Biochemist: The target is an Rha family transcriptional regulator from Enterobacterales.

Target sequence: MTMQSNNIDLMNDKLVDMVFITEFTGLSDKWFYKLISEGKFPKPIKLGRSSRWKESELKEWLYERIEQSRL

Starting minibinder sequence: SLEEFKRKLEEAMEQVLARLREKVPPEVAEAVREDFKKVIEEADPYEPLPGYAELMMELAKKYPEYAEEIKRAFIAFGFRLLALIDEARNQ

Co-folded model of the target and the binder:
């Protein structure tokens, strides 16, 4: 059994940007950037000058906040 | 007020459902709507709302062909819910 041969995890990660997030949610990017500036939102993955987030991390963060299992 | 909070949630639900209906059959969209209505019924910006992820997972299991669309609808509505909770809590 091969540990660390999990390219499947990397291939299944979906990266989204702020444009996708705002269109997807209908919320203003200002709402998200306020949370980022306050350290209350997942930190972005930097791809050059662009910011991306793993959809799985956004989902996990979201459910913890709604269900009050926050960090 | 709780009444205004729930009214805004109804509006958010309709926006999310409008987009979902473009991607799934009507019975799937209606099932999601029924779950969102339950969430709105129980929601209070000052109380925990357990079981949100569980609702999503059960529905995705029921309609595996549309699991991605269902997941994304719950994520979208979840963000709307969280933003309204933040708004209510931050006065």
């Amino acid at each position: 059994m091969t540990m660390q041969s999990n390219n499947i995890d990397l291939m299944n990660d979906k990266l989204v940007d702020m444009v996708f997030i705002t269109e997807f949610t209908g919320l203003s990017d200002k709402w998200f950037y306020k949370l980022i500036s306050e350290g209350k939102f997942p930190k972005p993955i930097k791809l050059g000058r662009s910011s991306r987030w793993k959809e799985s991390e956004l989902k996990e963060w979201l459910y913890e906040r709604i269900e009050q299992s926050r960090l | 007020s709780l009444e205004e909070f729930k009214r805004k949630l109804e509006e958010a639900m309709e926006q999310v459902l409008a987009r979902l209906r473009e991607k799934v059959p009507p019975e799937v969209a209606e099932a999601v709507r029924e779950d969102f209505k339950k969430v709105i019924e129980e929601a209070d910006p000052y109380e925990p709302l357990p079981g949100y992820a569980e609702l999503m997972m059960e529905l995705a299991k029921k309609y595996p062909e549309y699991a991605e669309e269902i997941k994304r609808a719950f994520i979208a509505f979840g963000f709307r819910l969280l933003a309204l909770i933040d708004e209510a809590r931050n006065q």

Structural biologist: Every structure and every effect on binding here is computed, not measured.

Biochemist: The first step is L81H, in the binder's fourth helix, where leucine rests against target I66. What happens?

Structural biologist: Predicted binding is weaker. Histidine finds no stable contact, although binder F79 picks up target W31. A polar ring probably covers the hydrophobic I66 less well. The starting design remains the parent, the best design so far, on which the next mutation is made.

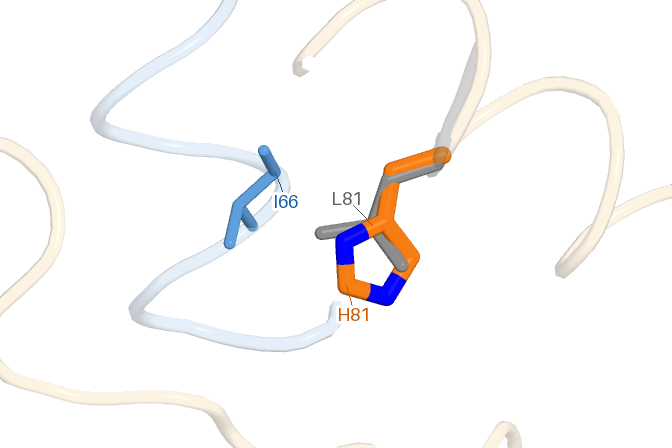
Binder mutation L81H beside target I66, with the old side chain gray, the new one orange and target residues blue. Throughout, dashed lines are the polar contacts of just the one model drawn; the description keeps to bonds found in a majority of the models.

Biochemist: What about G78W with F79V, in the same helix? G78 grazes target L62 and I66, while F79 nestles among target T25, F32, F41, W61 and L62.

Structural biologist: The pair is predicted to be strongly deleterious, and the binder has no reliable placement. Tryptophan may crowd a close approach, and valine may underfill the hydrophobic pocket, but their effects can't be separated.

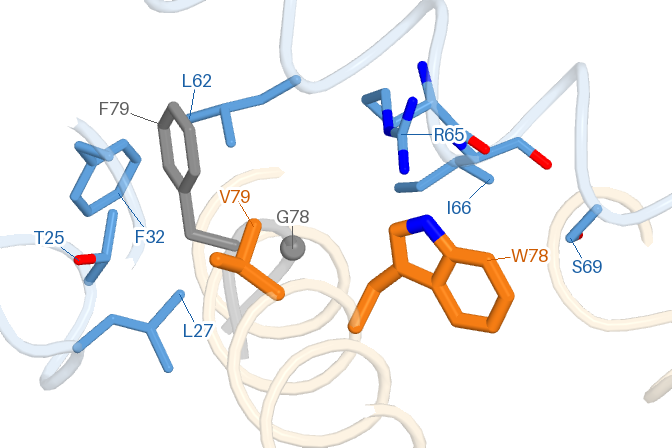
G78W and F79V with target T25, L27, F32, L62, R65, I66 and S69.

Biochemist: Also in helix 4, A76 lies against target F24. How does A76T fare?

Structural biologist: It is predicted to bind worse. Threonine only brushes target F24 and T25. Binder R19, L49 and Y52 lose hydrogen bonds, while binder D86 and R89 gain contacts near the target's C terminus. The branched side chain may shift the binder where alanine fits snugly.

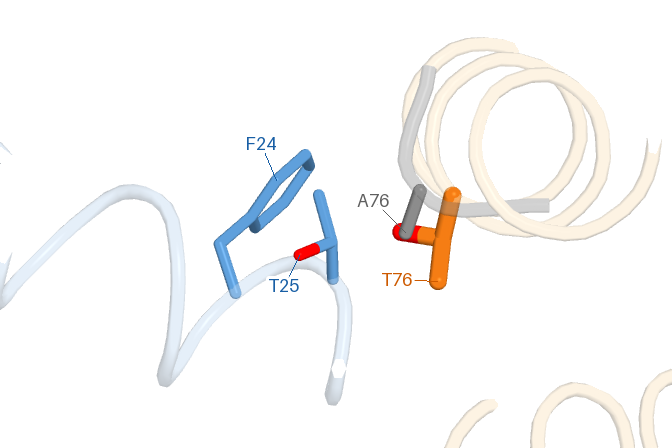
A76T beside target F24 and T25.

Biochemist: Next, R72K comes with F79R at the pocket position. In helix 4, R72 touches target F24 and forms a salt bridge with target E55, but lies near the target's positive K14.

Structural biologist: Predicted binding is far weaker, with no dependable arrangement of the complex. Burying arginine's charge in a hydrophobic pocket is a plausible cause, though this step doesn't isolate it.

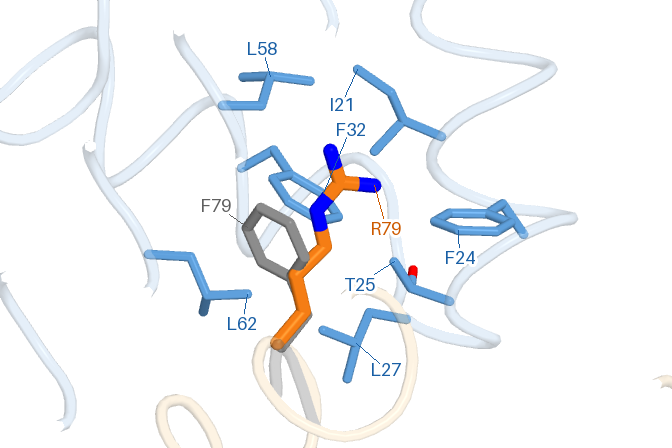
F79R, superimposed on the parent's pose, among target I21, F24, T25, L27, F32, L58 and L62.

Biochemist: And L49I? This loop leucine touches target I66, and their backbones share a hydrogen bond.

Structural biologist: That is predicted to be neutral, so the parent stays. Isoleucine keeps both interactions, as one might expect of a similar hydrophobic side chain and a bond made by the backbone.

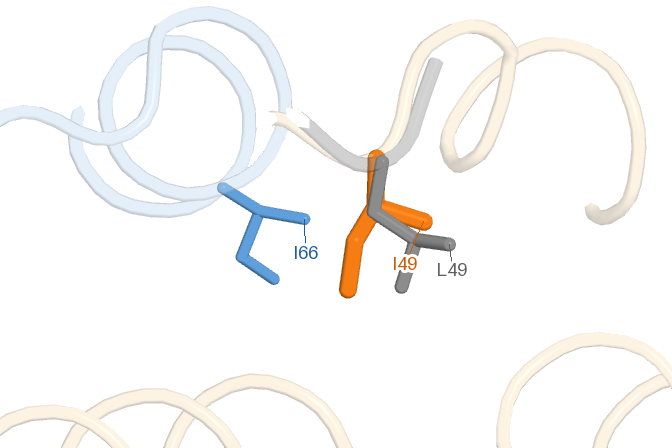
L49I beside target I66.

Biochemist: Now D44S is paired with R72K. D44 is in a loop with no lasting target contact, and R72 sits by target F24, E55 and K14.

Structural biologist: This design is predicted to bind better and becomes the parent. K72 keeps target F24, but loses both the E55 salt bridge and the close approach to K14. S44 stays clear of the target, and binder D86 gains a salt bridge with target K34. Less charge repulsion may help, though neither mutation can be credited alone. It also suggests that F79R is the trouble in the earlier pairing.

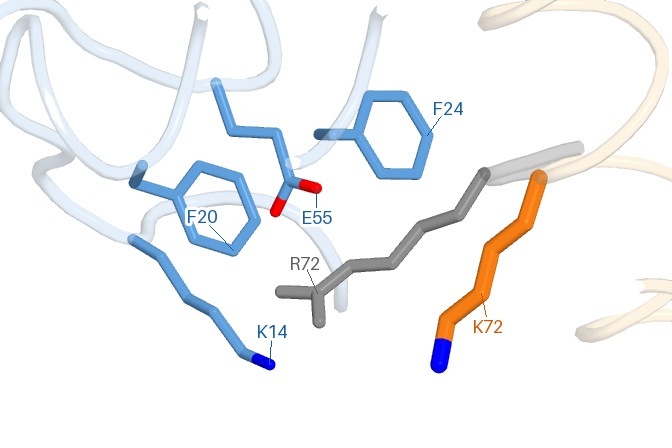
R72K with target K14, F20, F24 and E55.

Biochemist: In helix 3, Y52 lies across target Y63, I66 and E67, with its backbone hydrogen-bonded to E67. What does Y52H do?

Structural biologist: It is predicted to destabilize the complex. Histidine retains the backbone bond and the Y63 contact, but no longer packs against I66 or E67. The smaller ring probably covers too little of this surface.

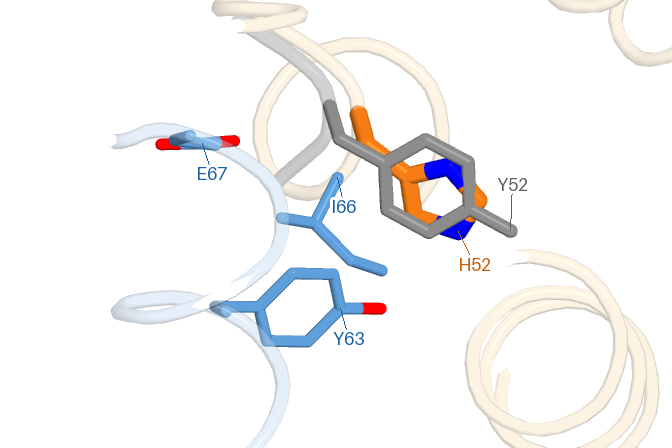
Y52H with target Y63, I66 and E67.

Biochemist: Back in helix 4, I75 contacts target F24, K59 and L62. What about I75T?

Structural biologist: Predicted binding is stronger, and the mutation is carried forward. Threonine gives up K59 but keeps F24 and L62, and both its side chain and its backbone hydrogen-bond to target Y63. It seems to suit the edge of a hydrophobic patch, offering a methyl group for packing and a hydroxyl for the tyrosine.

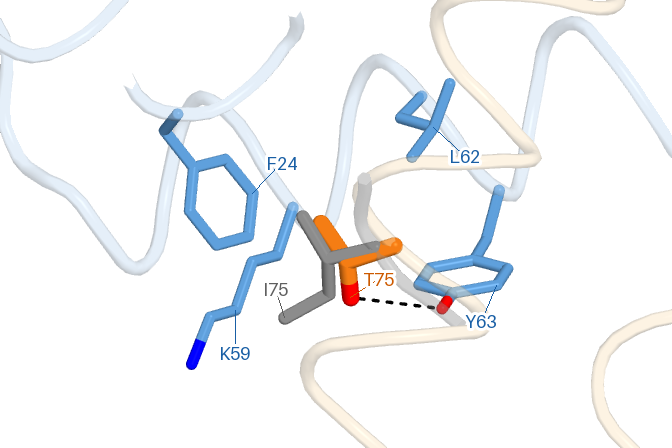
I75T among target F24, K59, L62 and Y63.

Biochemist: A helical turn away, binder K71 just skims target Y63. How does K71E compare?

Structural biologist: It is predicted to be beneficial and joins the parent. Glutamate lies against target K59 and forms a salt bridge with it. Reversing the charge likely turns a nearby positive group into a partner.

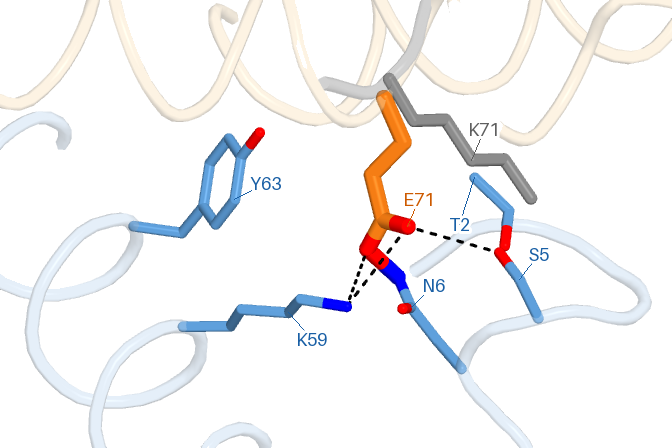
K71E with target K59 and Y63, along with T2, S5 and N6.

Biochemist: What about F79L alone? In this parent, the phenylalanine touches target T25, F32, W61 and L62.

Structural biologist: The variant is predicted to bind far worse. Leucine keeps the other pocket contacts but misses F32. Binder M56 and T75 also lose their interactions with target Y63, and new loop contacts from binder P48 and L49 don't compensate. Hydrophobicity alone appears insufficient, and the ring's reach and shape may help seat the whole helix.

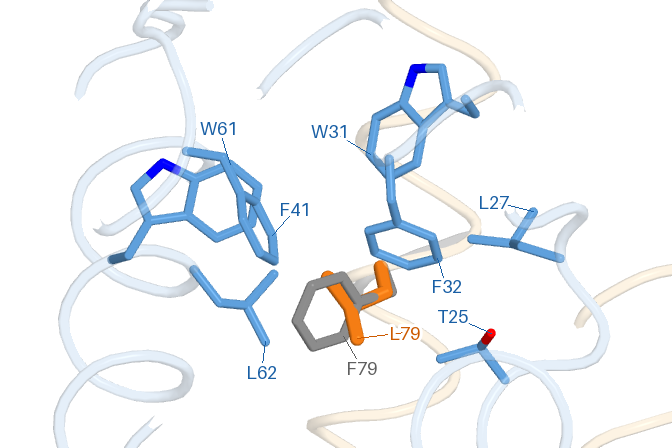
F79L among target T25, L27, W31, F32, F41, W61 and L62.

Biochemist: E68, early in the binder's fourth helix, has no persistent target contact in this parent. And E68Q?

Structural biologist: Predicted binding is essentially unchanged, and the parent is kept. Glutamine finds no partner either, so this charge probably matters little here.

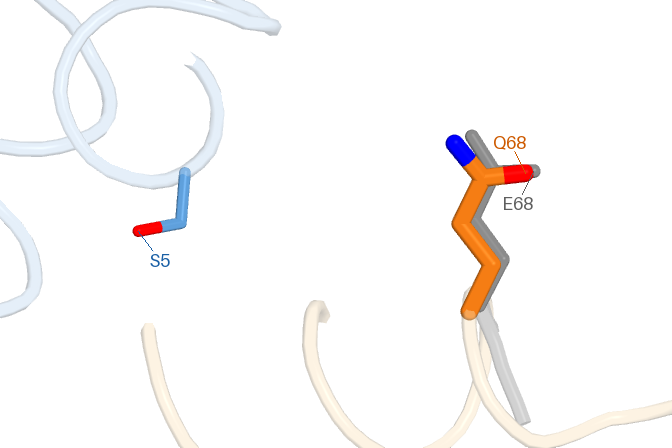
E68Q with target S5.

Biochemist: The next step combines M56D and T75F. M56, in helix 3, leans on target Y63, while T75 hydrogen-bonds to that tyrosine and touches target F24 and L62.

Structural biologist: The combination is far inferior by the score. D56 hydrogen-bonds to Y63, and F75 spreads over target F24, E55, L58, K59 and L62. Binder L49 and Y52 gain contacts too, but the threonine's hydrogen bonds are gone. That loss, the added bulk or the cost of stripping water from aspartate could each contribute. More contacts need not mean better predicted binding.

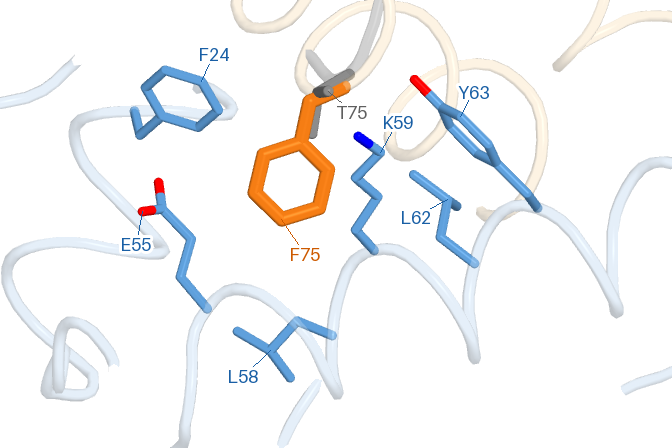
T75F among target F24, E55, L58, K59, L62 and Y63.

Biochemist: What of M56F with L82E? M56 again starts against target Y63, and L82, in helix 4, meets target W31, W61, L62, R65, I66 and L71.

Structural biologist: Together they are predicted to be neutral, and neither is adopted. F56 has no steady contact. E82 still touches W31, R65 and I66 and forms salt bridges with target R65 and R70. Elsewhere in the binder, P48 and L49 gain contacts while E47 and D86 lose some. The gains and losses may roughly cancel.

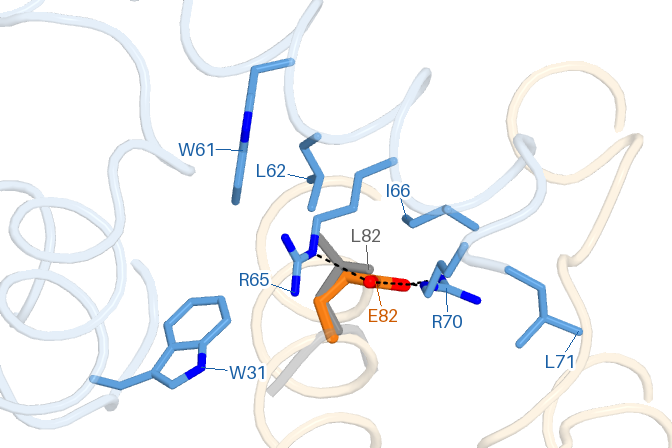
L82E with target W31, W61, L62, R65, I66, R70 and L71.

Biochemist: Further along helix 4, D86 has a hydrogen bond to target W31, a salt bridge with target K34 and contact with target L71. How does D86E do?

Structural biologist: It is predicted to be deleterious. Glutamate merely grazes W31 and loses the other interactions. Since the charge is the same, the extra methylene probably carries the carboxylate out of position.

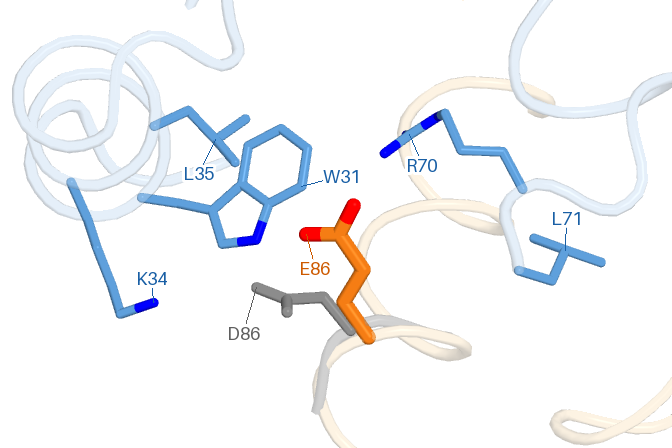
D86E with target W31, K34, L35, R70 and L71.

Biochemist: And L82E by itself, replacing the leucine that spans target W31, W61, L62, R65, I66 and L71?

Structural biologist: It is about level with the parent by the score, so leucine stays. Glutamate again pairs with target R65 and R70 while giving up W61, L62 and L71. Binder D86 switches its salt bridge from target K34 to R65, and binder T75 loses target L62. Charge pairing seems to offset the lost packing. The result also implies that M56F has little effect, at least alongside E82.

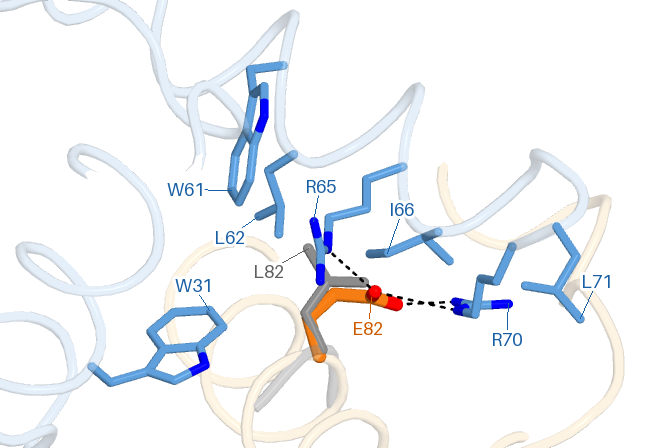
L82E as a single mutation, among target W31, W61, L62, R65, I66, R70 and L71.

Biochemist: The backbone of binder loop residue E47 hydrogen-bonds to target S69. What happens with E47R?

Structural biologist: It is predicted to bind about as well, and the parent is retained. Arginine makes only glancing contact with S69, which suggests that this hydrogen bond contributes little.

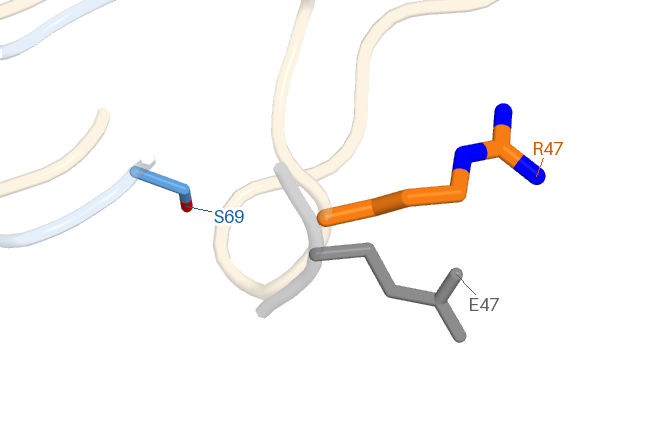
E47R beside target S69.

Biochemist: Which design is best overall?

Structural biologist: The one carrying D44S, K71E, R72K and I75T. Its predicted binding is far stronger than the starting design's, and its interface is modelled with confidence.

Final sequence: SLEEFKRKLEEAMEQVLARLREKVPPEVAEAVREDFKKVIEEASPYEPLPGYAELMMELAKKYPEYAEEIEKAFTAFGFRLLALIDEARNQ

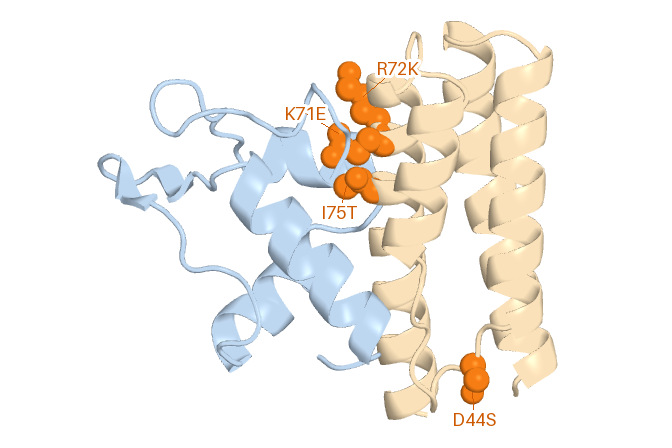
The final complex, with the target pale blue, the binder pale orange and side chains that differ from the start as orange spheres.

Biochemist: So what does this target want from a binder?

Structural biologist: The predictions favor a helix with a closely fitted hydrophobic center. On the binder, that means phenylalanine at 79 for the pocket formed by target T25, F32, W61 and L62, a small alanine at 76 against target F24, and leucine at 81 against target I66. From the neighboring helix, tyrosine at 52 covers target Y63 and I66.

Around that center, they favor well-placed polar groups: threonine at 75 for target Y63, glutamate at 71 for target K59, and the short aspartate at 86 for target W31 and K34. Lysine at 72 is favored in combination with serine at 44. Binder position 82 accepts either leucine's packing or glutamate's salt bridges, and positions 47, 49 and 68 tolerate the mutations tried.

The predictions argue against a smaller or charged residue at binder position 79, histidine at 52 or 81, threonine at 76, a longer acid at 86, and aspartate at 56 combined with phenylalanine at 75.